# Mutating a nanobody against a BssS family protein

The nanobody covers a short strand of its target, a BssS family protein, together with a nearby loop. The strand offers backbone hydrogen-bonding groups and aromatic side chains, while the loop presents a hydrophobic patch of proline, phenylalanine and leucine.

Target sequence: MSKGLHINPIAGWQFKAVEHLQLVLMEISYLSTPFQNLDEAQKAPLLGLTAQEARELSEALRRSAEHLEGLQMRSPEGPKH

Starting nanobody: EVQLVESGGGLVQPGGSLRLSCAASGRTFSIFMSAWYRQAPGKGRELVAGIITSGETDYADSVKGRFTISRDNAKNTLYLQMNSLRPEDTAVYYCAAKALEPDPDDPGSGSLKLYWGQGTLVTVSS

In silico complex, binder last:
């Protein structure tokens, strides 16, 4: 039933606005093994986002990062005054 | 800017052990995908062991079971524990690391940037 969580680290990204498609193309690369292939990362499928979708994804990522940082800021060892 | 500095090399007898260290300055190893390479006299540089940001490791067949790569993020140091050393392990050992960095000239891109250390010599001889 439950599987262990498998995490592939991101090894690169490229975002390119392509006017004639009206899309931001997104290419993400990642590693599946830790070895000799630091330069041979695998690529996820090429994905397309409208400008609006790209804006929304950017905000979701920013909010997620800020949430994680906010949990750290509630640490008892020294809040800022 | 990141610098990698290896240490721990030396002369050791066959069957002995050594522990190599690679200290990073400027960034922690927790953001690196990193490896140890070695270069024997007259040979090309070859991958020995690698570790990625998630902590998974892999090894060249010739060292599997004898060498262990690890890292200590608190000390910002990558290690290679070398056991059961053989004369064919004689080489200069290099720490290498890649970290994903935004391209300062292309705001939509980020890719791996490669860092190398200076190397530390390991000699396995009677």
């Amino acid at each position: 039933m439950s599987k262990g969580l498998h995490i592939n680290p991101i090894a690169g990204w490229q975002f390119k606005a392509v006017e004639h498609l009206q899309l931001v193309l997104m290419e993400i690369s990642y590693l599946s093994t830790p070895f000799q292939n630091l330069d041979e990362a695998q690529k996820a499928p090429l994905l397309g986002l409208t400008a609006q979708e790209a804006r929304e994804l950017s905000e979701a990522l920013r909010r997620s990062a800020e949430h994680l940082e906010g949990l750290q800021m509630r640490s008892p060892e020294g809040p800022k005054h | 800017e990141v610098q990698l500095v290896e240490s721990g090399g030396g002369l050791v007898q066959p069957g002995g052990s050594l522990r190599l260290s690679c200290a990073a300055s400027g960034r922690t190893f927790s953001i690196f995908m990193s490896a140890w390479y070695r270069q024997a006299p007259g040979k090309g540089r070859e991958l020995v062991a690698g570790i990625i940001t998630s902590g998974e490791t892999d090894y060249a067949d010739s060292v599997k079971g004898r060498f262990t790569i690890s890292r200590d993020n608190a000390k910002n140091t990558l290690y290679l524990q070398m056991n059961s050393l053989r004369p064919e392990d004689t080489a200069v050992y290099y720490c290498a690391a890649k970290a994903l960095e935004p391209d300062p000239d292309d705001p939509g891109s980020g890719s791996l940037k490669l860092y190398w250390g200076q190397g530390t010599l390991v000699t396995v001889s009677s």

Residues are numbered sequentially along each chain, not by an antibody scheme. At the start, the binder's CDR3 follows the strand: G108 and G110 make backbone hydrogen bonds with target F15 and W13, L100 lies against target I10 and W13, and L112 meets target A11. At the loop, binder M33 touches target L31, I52 touches target P34, L47 and D58 touch target F35, and K98 touches target L38.

All structures and effects described here are a model's predictions, and none has been verified by measurement. Each round mutates the template, meaning the best design so far.

## Round 1: K98Q

Taken on its own, K98Q appears binding-neutral in the model. Glutamine at this CDR3 position rests against target L38 as lysine does, which suggests that this contact needs no positive charge. The starting design remains the template.

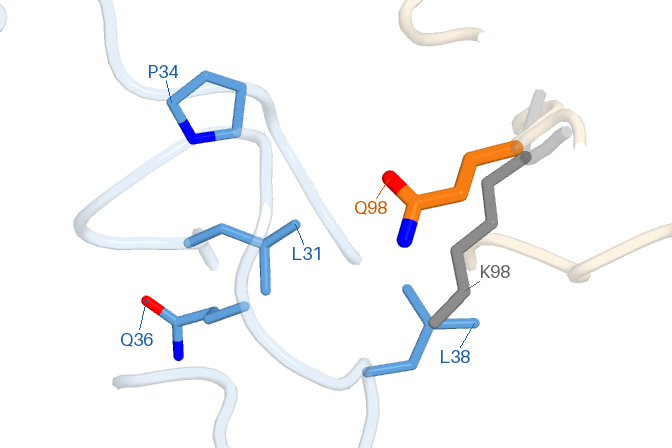
K98Q near target L31, P34, Q36 and L38, with the old binder laid onto the new pose, the old side chain gray, the new one orange and target residues blue. Only one of the repeated predictions is pictured each time, with dashes for its possible hydrogen bonds; the description keeps to bonds found in a majority of the models.

## Round 2: I52T

Our model estimates that I52T boosts binding. In CDR2, isoleucine contacts target P34, whereas threonine reaches both P34 and F35. Binder F32 also gains contact with target P34, and binder E56 with target F35. The smaller side chain may let the target loop settle closer. I52T enters the template.

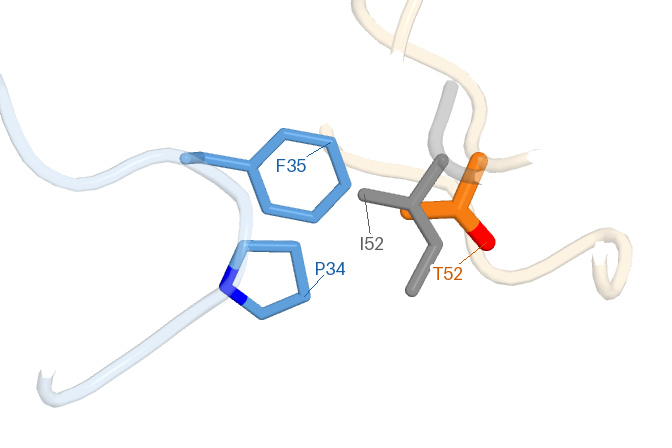
I52T beside target P34 and F35, with the old binder laid onto the new pose.

## Round 3: D58R

Engineered into the template, D58R is predicted to preserve binding. This CDR2 residue lies against target F35 before and after the charge reversal, and the uncharged ring seems to have little preference between them. The template keeps D58.

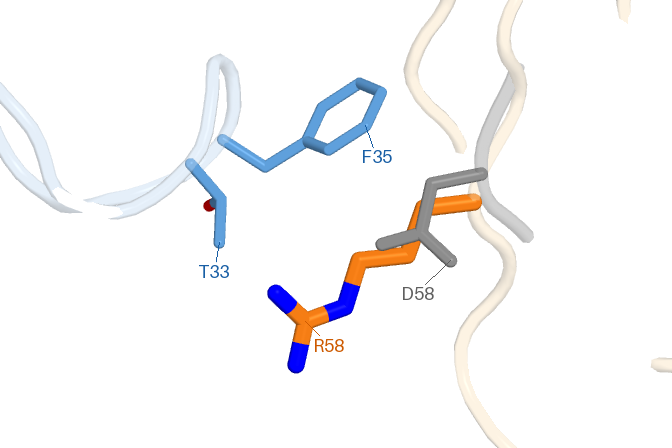
D58R with target T33 and F35.

## Round 4: D58E

By itself, D58E appears neutral for predicted binding. Glutamate keeps the negative charge and adds a methylene group, but the extra reach finds no partner beyond target F35. The mutation is not kept.

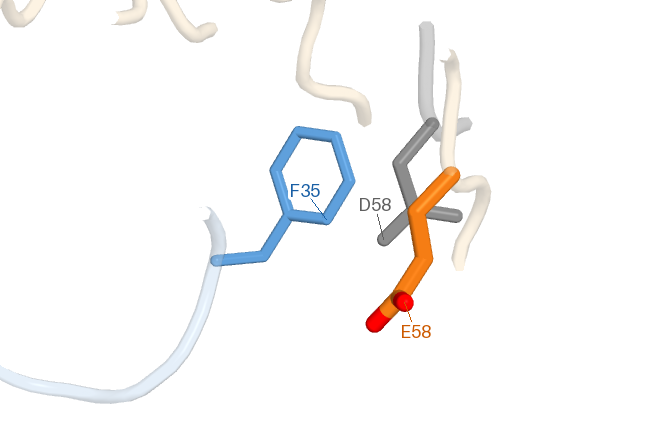
D58E next to target F35.

## Round 5: S109W/G110W

The model estimates that S109W/G110W diminishes binding. In CDR3, W109 touches target Q14 as serine does, and W110 adds packing against target W13 while keeping its backbone hydrogen bond. However, binder G108 loses its backbone bond to target F15. Adjacent bulky rings may disturb the pairing with the strand, although neither mutation can be blamed alone. Both are dropped.

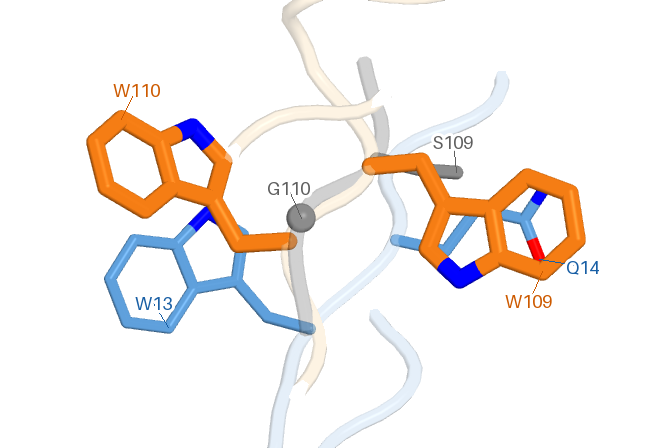
S109W/G110W alongside target W13 and Q14.

## Round 6: F32N/G110A

Built into the template, F32N/G110A tightens predicted binding. Binder A110 retains the backbone bond to target W13 and now also packs against that residue. In CDR1, replacing F32 gives up contact with target P9 and P34, leaving an asparagine that only grazes target I10. Binder E56 also loses a contact with target P34.

Alanine is less flexible than glycine and may steady the strand pairing with little added bulk, but its contribution is not isolated here. Both mutations are carried forward.

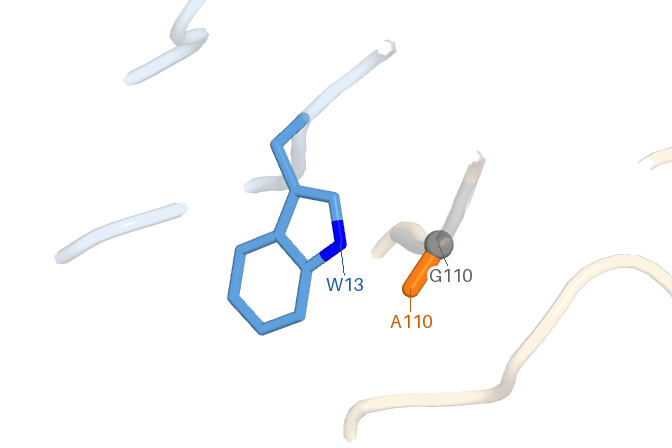
G110A against target W13.

## Round 7: D58R

Taken alone in the updated template, D58R again appears binding-neutral in the model. Arginine simply takes over aspartate's contact with target F35, and the template stays as it is.

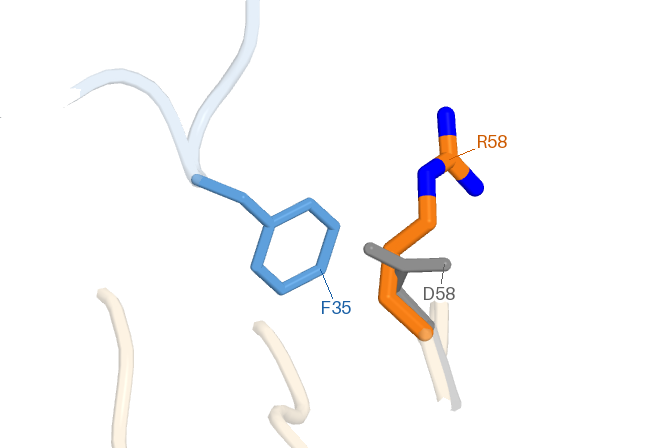
D58R beside target F35.

## Round 8: G108F/A110G

Our model estimates that G108F/A110G leaves binding about the same. Binder F108 gains packing against target F15, while the return to glycine at 110 removes packing against target W13. Both positions keep their backbone bonds. A gain and a loss may be cancelling, though the pair cannot establish that. Neither mutation is adopted.

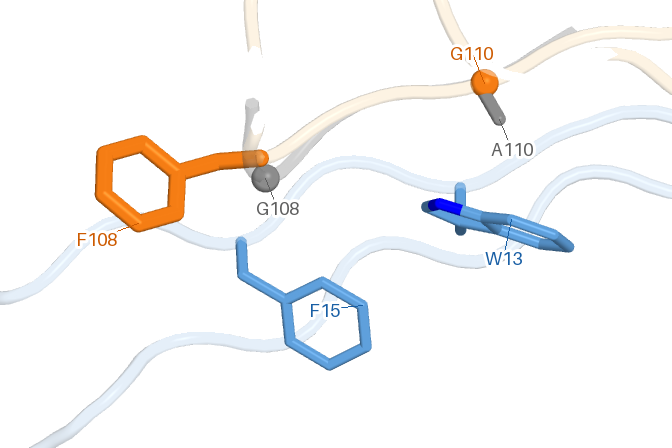
G108F/A110G with target W13 and F15.

## Round 9: E56F

Introduced into the template, E56F is expected to preserve binding. Glutamate at this CDR2 position contacts target F35, and phenylalanine extends the contact to target P34. A ring is chemically suited to that patch, so the contacts do not explain why no benefit follows. E56 stays.

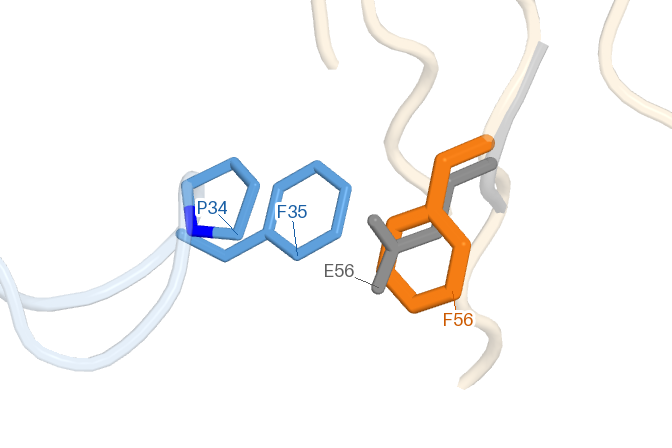
E56F near target P34 and F35.

## Round 10: G108Y

Taken on its own, G108Y appears to favor binding in the model. Tyrosine keeps the backbone hydrogen bond to target F15 and adds packing against it, which glycine has no side chain to supply. Contact between these aromatic residues plausibly reinforces the pairing of CDR3 with the strand. This also fits the idea that the ring added in round 8 offsets the loss of alanine. G108Y joins the template.

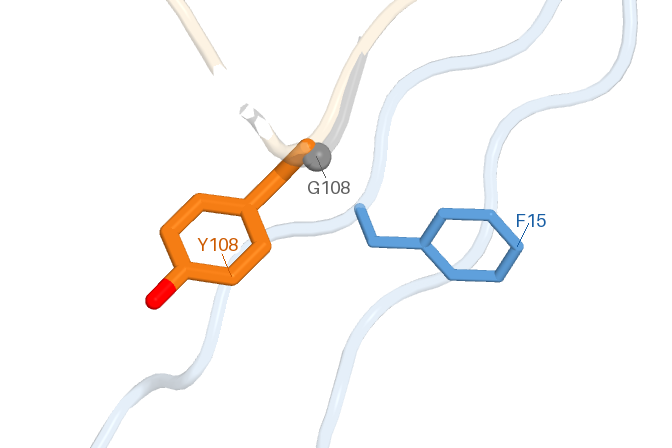
G108Y next to target F15.

## Round 11: M33Q/L112R

The model estimates that M33Q/L112R sharply diminishes binding. In CDR1, M33 by now sits against target P34 and F35. Glutamine trades this for contact with target L31 and hydrogen bonds to the backbone of target T33 and P34. In CDR3, R112 keeps leucine's backbone bond and packing with target A11 and adds a bond to the backbone of target I10, but loses target L38.

Elsewhere, binder E56 leaves target F35, and binder K98 loses a hydrogen bond that it makes in the template to the backbone of target P34. The new polar contacts seem a poor exchange for hydrophobic packing, though the cost cannot be divided between the mutations. Both are discarded.

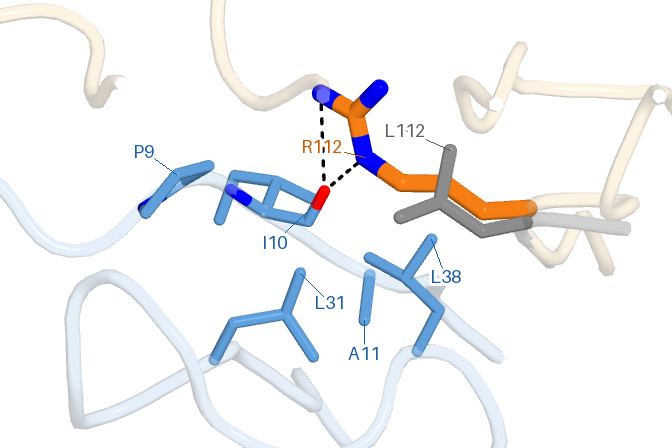
L112R among target P9, I10, A11, L31 and L38.

## Round 12: E56V

Engineered into the template, E56V preserves computed binding. Valine touches target F35 just as glutamate does. Together with E56F, this suggests that binder position 56 accepts varied side chains and gains little from being more hydrophobic. The template is unchanged.

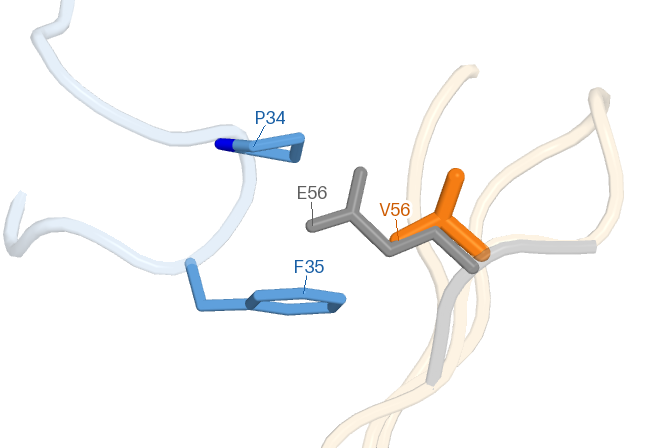
E56V with target P34 and F35.

## Round 13: N32I/D58R/D106N

Taken together, N32I/D58R/D106N appears to favor binding in the model. The mutated residues change little locally: I32 brushes target P9 and P34 instead of I10, R58 keeps the contact with target F35, and CDR3 residue 106 still only skims target Q14.

The gains lie elsewhere. Binder K98 and S109 form hydrogen bonds to the backbone of target F35 and W13, respectively, and binder L112 reaches target L31. A small shift in how the binder sits may account for this. D58R alone is neutral in earlier templates, and no single mutation can be credited here. All three are carried forward.

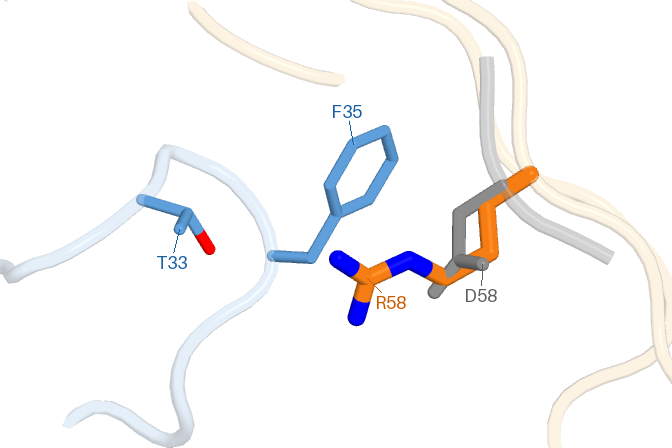
D58R near target T33 and F35.

## Round 14: Y108V

Our model estimates that Y108V diminishes binding. Valine still touches target F15, but the backbone hydrogen bond to that residue disappears. The larger tyrosine may hold this part of CDR3 in a better position for pairing. The template retains Y108.

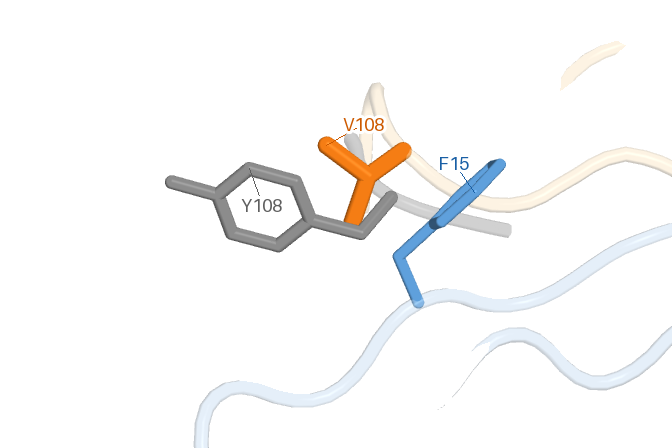
Y108V beside target F15.

## Round 15: T57Y/N106H/Y108I

Built into the template, T57Y/N106H/Y108I is predicted to loosen binding greatly. CDR2 residue 57 remains at the fringe of target F35, and H106 lacks even asparagine's faint contact with target Q14. I108 keeps both the packing and the backbone bond with target F15.

Binder S109, however, loses its bond to the backbone of target W13, and binder E56 parts from target F35. These losses may contribute, but the contacts do not fully explain so large a drop or identify the mutation responsible. None is kept.

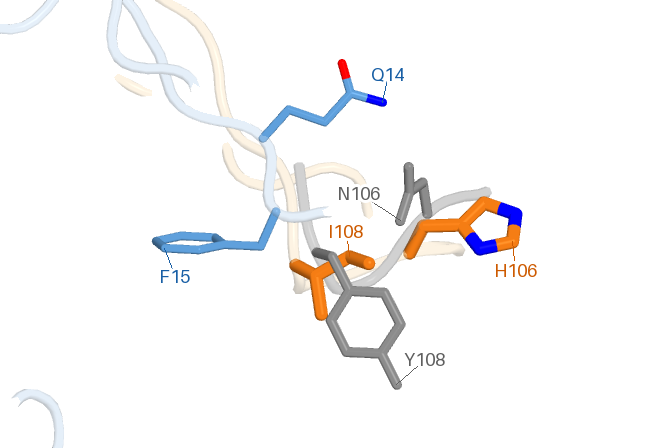
N106H/Y108I alongside target Q14 and F15.

## Round 16: K98D

On its own, K98D appears to strongly disfavor binding in the model. In this template, K98 hydrogen-bonds to the backbone of target P34, F35 and Q36 and lies against target L38. Aspartate loses all of this and scarcely reaches target Q36. Binder E56 also loses target F35, while binder I32 gains packing against target P9.

Lysine's long chain can bring a hydrogen-bond donor to backbone carbonyls, whereas aspartate is short, cannot donate, and may be repelled by them. The neutral K98Q result is compatible with this reading: glutamine keeps the contact with target L38, and the starting design has no such bonds to lose. K98 stays.

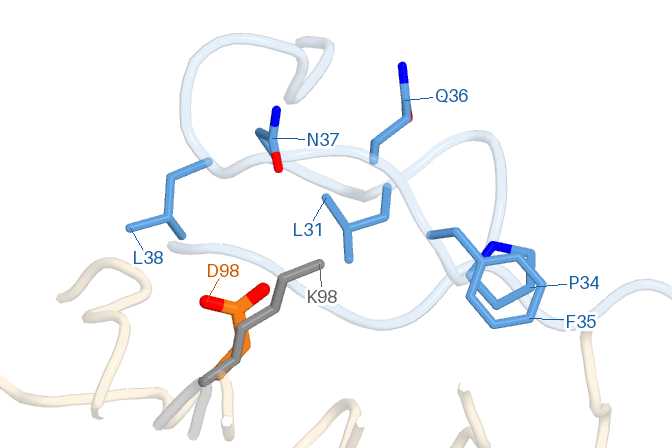
K98D among target L31, P34, F35, Q36, N37 and L38.

## Round 17: T52P

The model estimates that T52P does not appreciably change binding. Proline keeps threonine's contacts with target P34 and F35, although binder E56 moves off target F35. Since proline has no hydroxyl, compact size is a likelier reason than polarity for threonine's advantage over isoleucine. The template keeps T52.

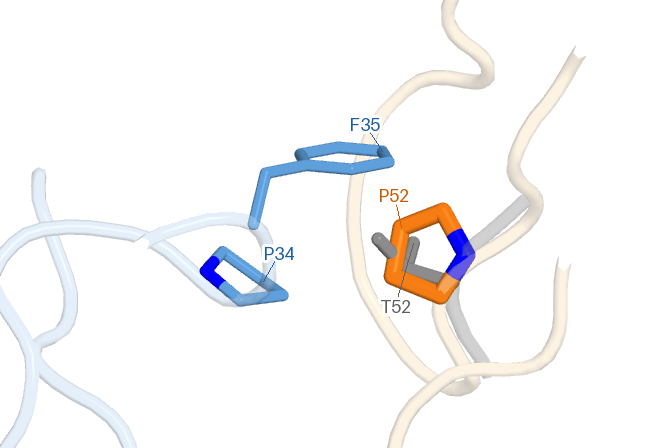
T52P against target P34 and F35.

## The resulting design

The best design overall is the template from round 13, which carries F32I/I52T/D58R/D106N/G108Y/G110A relative to the start. It is predicted to bind far better than the starting nanobody, with moderate confidence in the modelled interface.

Final nanobody: EVQLVESGGGLVQPGGSLRLSCAASGRTFSIIMSAWYRQAPGKGRELVAGITTSGETRYADSVKGRFTISRDNAKNTLYLQMNSLRPEDTAVYYCAAKALEPDPDNPYSASLKLYWGQGTLVTVSS

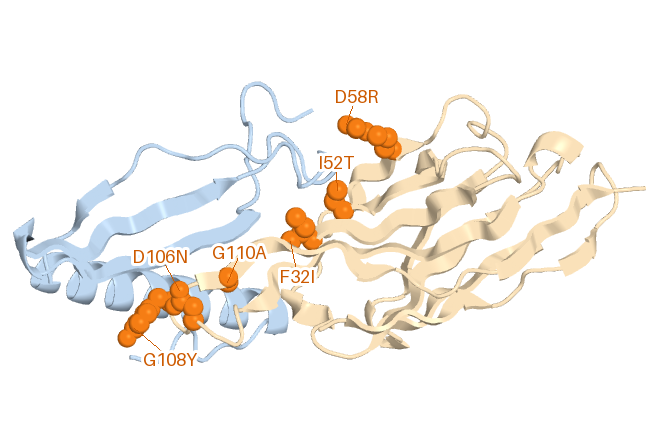
The whole final complex, with the target pale blue, the binder pale orange and the side chains that differ from the start as orange spheres.

## What this target wants from a binder

Along the target strand, the predictions favor backbone pairing supported by side-chain packing. Binder residues 108, 110 and 112 pair with target F15, W13 and A11, helped by binder S109 and L100 at target W13. Tyrosine is preferred to glycine or valine at 108. Small residues appear to suit 109 and 110, where the best design has serine and alanine. Leucine at 112 links the strand to target L31 and L38.

At the target loop, the predictions favor a long hydrogen-bond donor, lysine, at binder position 98 and a compact residue such as threonine or proline at 52. Binder M33 supplies hydrophobic contact with target P34 and F35. Binder positions 56 and 58 also touch target F35 but tolerate every substitution tried.

The changes to avoid, according to the model, are aspartate at 98, valine at 108, paired tryptophans at 109 and 110, the joint polar replacement of M33 and L112, and T57Y/N106H/Y108I. Added contacts do not guarantee better predicted binding, and they seem most useful when the strand pairing and the hydrophobic packing at the loop stay intact.